How does a helical protein grip a patch of strands and loops where greasy methionine, tryptophan and proline side chains lie among charged and polar ones? This is the problem that a copper-binding protein from Gammaproteobacteria poses for a 94-residue minibinder.

Target sequence: KPGTVHTVATAQAVGVITAIDTKENILTLDHEAIPAIKWPAMTMGFKVADPALLNGLTVGEKVDFELKIEGESQIIVAVKKSS

Starting binder: PPPSAKERRDFKRPLRRLVRENPEKARIVREVIREMMELARREGISKREAVRRVARRKLEEYADDEDAVGLLLLFLAAPDAFVEFAEEELRRMQ

All structures and outcomes here are computed, so experiments might tell a different story. Each step mutates the parent, the best binder so far, and only improvements carry forward.

## Step 1: Helices 3 and 4

Q: Is L59F+A77V deleterious to binding?

A: Yes, severely so, in the prediction. Binder Ala77 rests against target Trp39, while binder Leu59 has no steady partner. The mutant cannot be placed reliably on the target, so crowding at position 77 is only a guess.

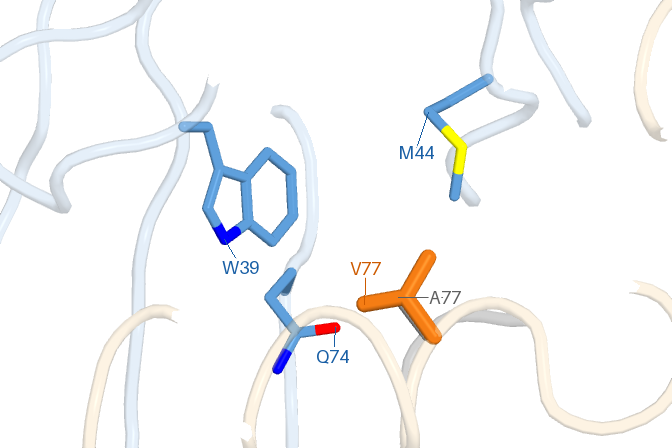
A77V beside target Trp39, Met44 and Gln74, with the old side chain gray, the new one orange and target residues blue. Here and below, any dashes link polar atoms that lie close in one sampled model; some don't hold up in repeat predictions, and the text doesn't count them.

## Step 2: Helix 2

Q: Would K25Y count as affinity-maturing?

A: No, predicted affinity stays about flat. The lysine has no steady contact, and tyrosine only grazes target Lys38. A new salt bridge from binder Asp67 to Lys38 brings no evident gain.

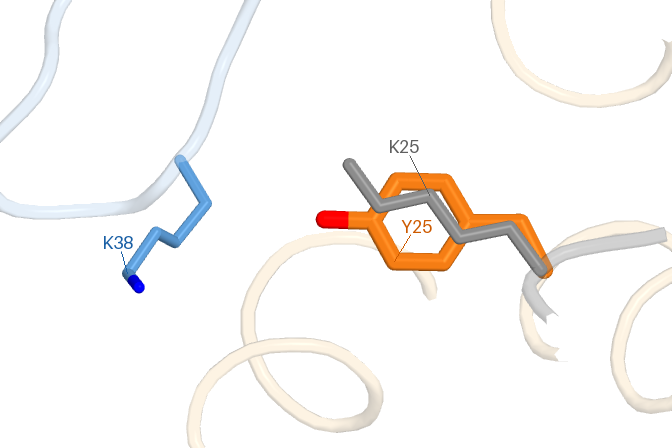
K25Y beside target Lys38.

## Step 3: Three helices

Q: How does F11I+R52Q+L74F alter the interaction?

A: The modelled interaction is diminished. Binder Ile11 loses phenylalanine's contact with target Met42, and Gln52 loses arginine's faint touch on target Glu72. Binder Phe74 keeps target Trp39 and Met42 but loses Met44, suggesting a poorer nonpolar fit.

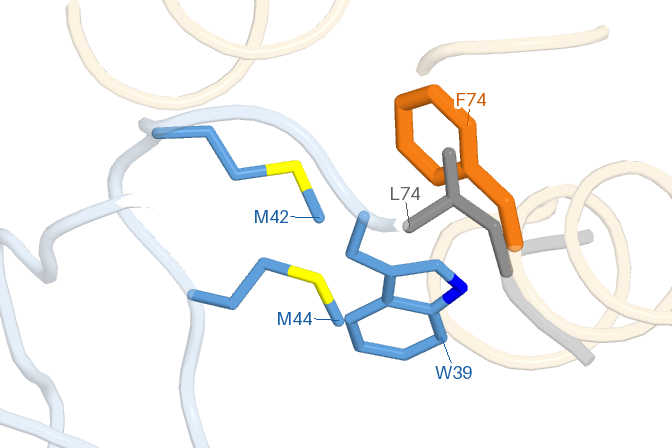
L74F beside target Trp39, Met42 and Met44.

## Step 4: Two leucines

Q: Is L18M+L73H deleterious to binding?

A: No, it is predicted to be advantageous, and both mutations join the parent. In helix 1, Met18 reaches target Pro40, which leucine does not. In helix 4, His73 keeps target Ile69 but releases Glu72, while binder Ala77 gains a backbone hydrogen bond to target Gln74. Either mutation could be responsible.

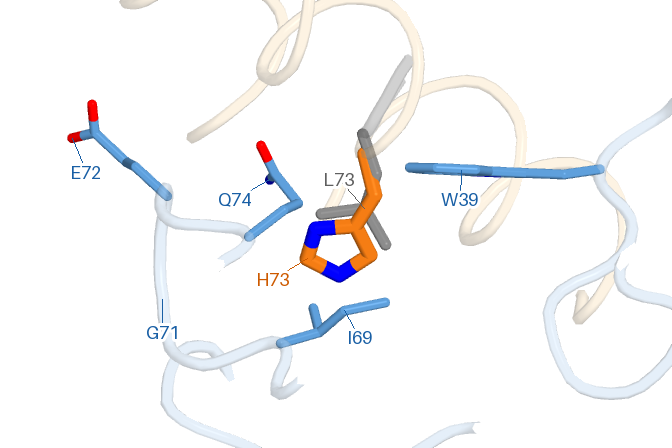
L73H beside target Trp39, Ile69, Glu72 and Gln74.

## Step 5: A ring in helix 1

Q: Would F11M mature affinity?

A: No, it erodes predicted affinity. Binder Phe11 lies against target Met42 and Met44, whereas methionine merely brushes Met44. Binder Glu7 also loses its hydrogen bond to the target's Gly45 backbone. The rigid ring may help seat this helix.

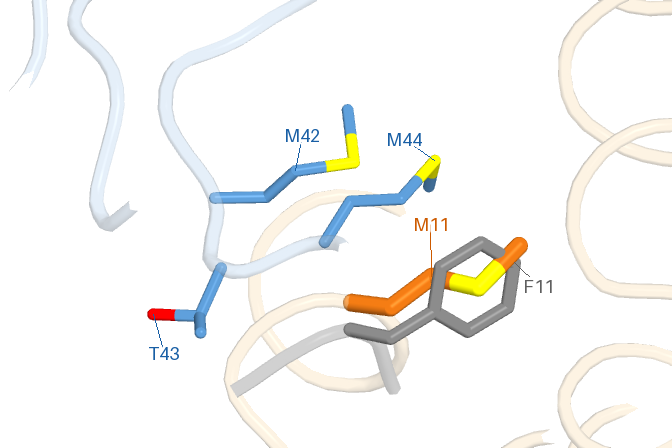
F11M beside target Met42, Thr43 and Met44.

## Step 6: Along helix 4

Q: What does G70W+L74I+L76R do to the interaction?

A: The computed interaction is greatly diminished. In the parent, Gly70 makes a backbone hydrogen bond to target Trp39, Leu74 nestles among target Trp39, Met42 and Met44, and Leu76 meets target Glu72. The mutant has no dependable binding geometry; perhaps tryptophan cannot fit where glycine sits.

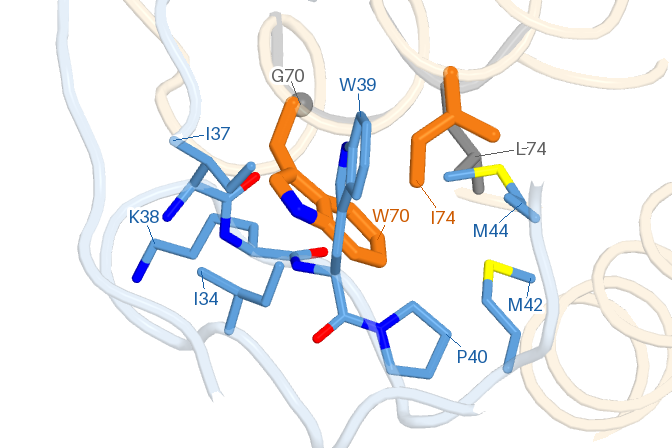
L74I+G70W laid onto the parent's pose, near target Lys38, Trp39, Pro40, Met42 and Met44.

## Step 7: Two glutamates

Q: Is E60Y+E66K deleterious to binding?

A: Yes, it is predicted to be. Binder position 60, in helix 3, touches target Val5 either way. In helix 4, Lys66 replaces glutamate's salt bridge to target Lys38 with a glancing encounter between like charges, a plausible cause.

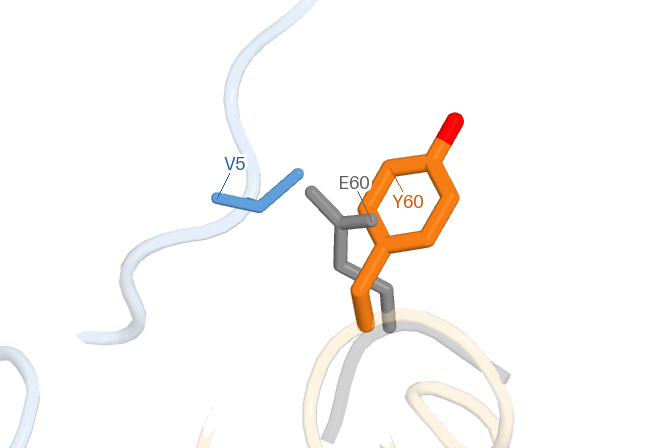
E60Y beside target Val5.

## Step 8: The amino terminus

Q: Is P1S an affinity-maturing mutation?

A: No, expected affinity is essentially level. Binder Pro1 leans on target Glu24 and Ile26, while serine only skims target Asp21 and Glu24. This terminal packing seems to contribute little.

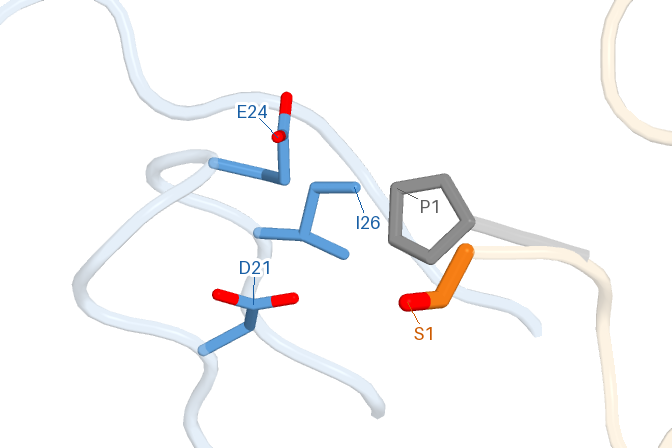
P1S beside target Asp21, Glu24 and Ile26.

## Step 9: Helices 1 and 4

Q: How does P14I+H73S+L74W change the interaction?

A: The predicted interaction is diminished. Binder Ile14 keeps target Pro40 but loses Met42, and Ser73 trades target Ile69 for a hydrogen bond to Trp39. Binder Trp74 reaches target Pro40 in place of Met44. Its bulk may displace neighbours, since binder Phe11 loses both target methionines.

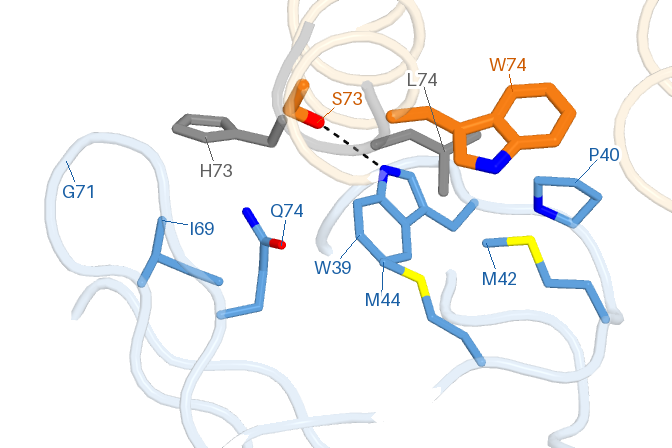
L74W+H73S beside target Trp39, Pro40, Met42, Met44 and Ile69.

## Step 10: A proline in helix 1

Q: Is P14A deleterious to binding?

A: No, it is computed to be advantageous and enters the parent. Alanine keeps target Pro40 but releases Met42, while binder Asp10 gains contact with Met42 and a hydrogen bond to target Thr43. Alanine suits helices better than proline and may let this one settle, although binder Phe11 and Leu74 lose target Met44.

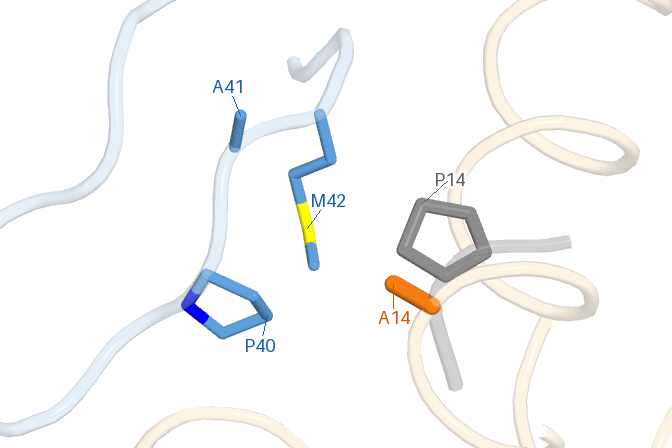
P14A beside target Pro40, Ala41 and Met42.

## Step 11: Arginine and alanine

Q: Would R52K+A77F mature affinity?

A: No, it sharply erodes predicted affinity. Binder Lys52 loses arginine's salt bridge to target Glu72. Binder Phe77 keeps alanine's partners and adds target Gly45 and Phe46, but touching more need not mean fitting better. Either mutation could be at fault.

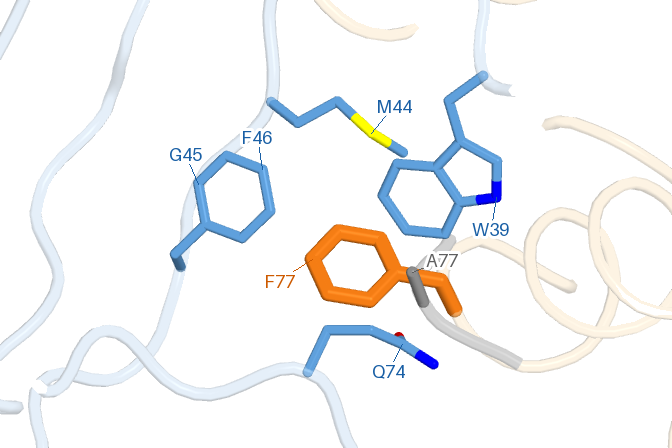
A77F beside target Trp39, Met44, Gly45, Phe46 and Gln74.

## Step 12: Charges and a methionine

Q: How does K6Q+M18L+D67R affect the interaction?

A: The modelled interaction is much diminished. In helix 1, Gln6 forfeits lysine's salt bridge to target Asp30, and Leu18 loses target Pro40. In helix 4, Arg67 grazes target Lys38 as aspartate does, but with a like charge. All three may contribute.

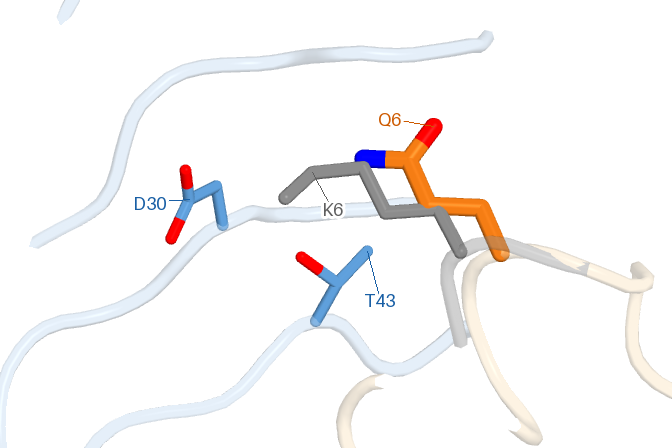
K6Q beside target Asp30 and Thr43.

## Step 13: The terminus again

Q: Is P1S deleterious in this parent?

A: No, it is predicted to be roughly neutral. Serine again loosens proline's contact with target Glu24 and Ile26, at no apparent cost.

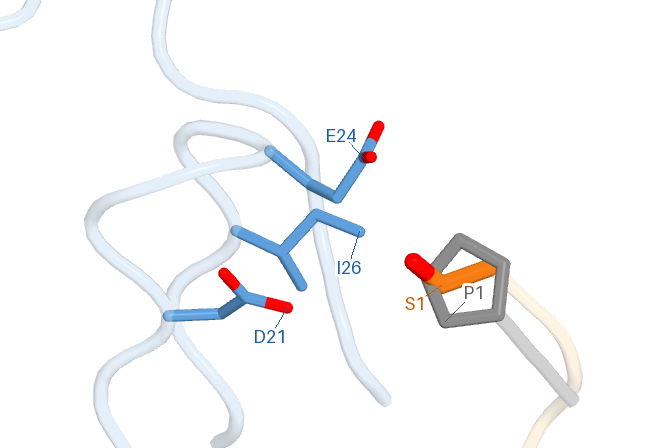
P1S near target Asp21, Glu24 and Ile26.

## Step 14: A hydroxyl in helix 4

Q: Would L76T count as affinity-maturing?

A: No, computed affinity hardly moves. Threonine preserves leucine's contact with target Glu72 and adds a hydrogen bond to target Gln74. That bond may only repay the cost of shedding water.

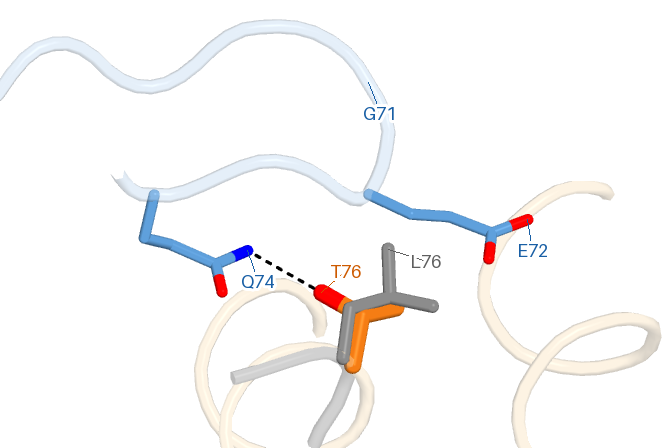
L76T beside target Gly71, Glu72 and Gln74.

## Step 15: Three rings

Q: How does D10Y+D64H+A77Y alter the interaction?

A: The predicted interaction is greatly diminished. Binder Tyr10 loses target Met42 and the hydrogen bond to Thr43, while loop residue His64 loses a faint touch on the target's amino terminus. Binder Tyr77 hydrogen-bonds to the target's Gly45 backbone but leaves Trp39, again suggesting limited room.

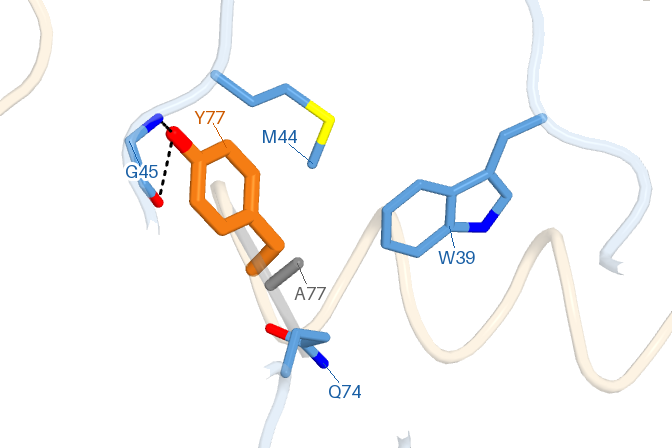
A77Y beside target Trp39, Met44, Gly45 and Gln74.

## Step 16: Two helices and a loop

Q: Is K25Y+R56L+A78Q deleterious to binding?

A: No, it is predicted to be advantageous, and all three are kept. In the binder's loop, Gln78 lies against target Met44, which alanine scarcely reaches. In helix 3, Leu56 still touches target Glu72, without arginine's salt bridge. Binder Tyr25 only grazes target Lys38 and is neutral alone in step 2, so the other mutations probably matter more.

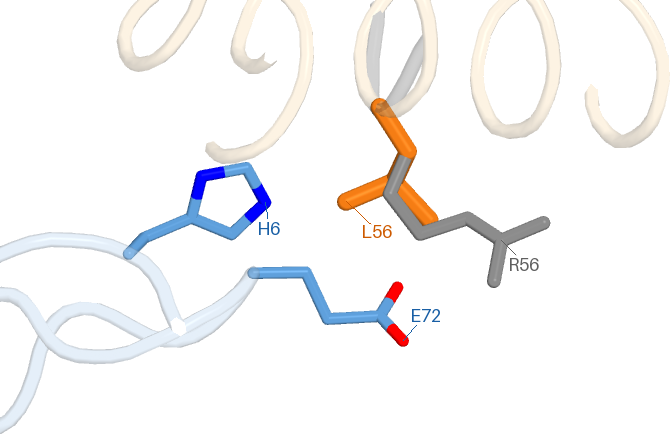
R56L beside target His6 and Glu72.

## What the target favors

The best design carries P14A+M18's parent mutation L18M, together with K25Y+R56L+L73H+A78Q, and is predicted to bind far better than the start.

Final binder: PPPSAKERRDFKRALRRMVRENPEYARIVREVIREMMELARREGISKREAVRRVALRKLEEYADDEDAVGLLHLFLAQPDAFVEFAEEELRRMQ

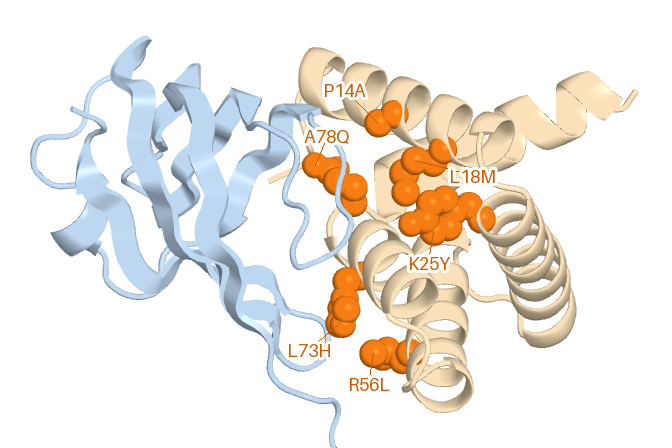
The final complex, with the target pale blue, the binder pale orange and side chains that differ from the start as orange spheres.

The predictions favor a close fit around target Trp39, Met42 and Met44, supplied by the binder's tiny Gly70, aliphatic Leu74, small Ala77 and longer Gln78, with His73 against target Ile69. In helix 1, they favor small Ala14 and flexible, nonpolar Met18 against target Pro40, and Asp10 hydrogen-bonding to target Thr43. Binder position 11 prefers phenylalanine to methionine, though it is not among the final contacts.

Around this core, the favored design pairs opposite charges: binder Arg52 with target Glu72, and binder Asp67 with target Lys38. The predictions argue against enlarging binder Gly70 or Ala77, replacing Leu74, or putting positive charge near target Lys38, although each warning rests on mutations tested in combination.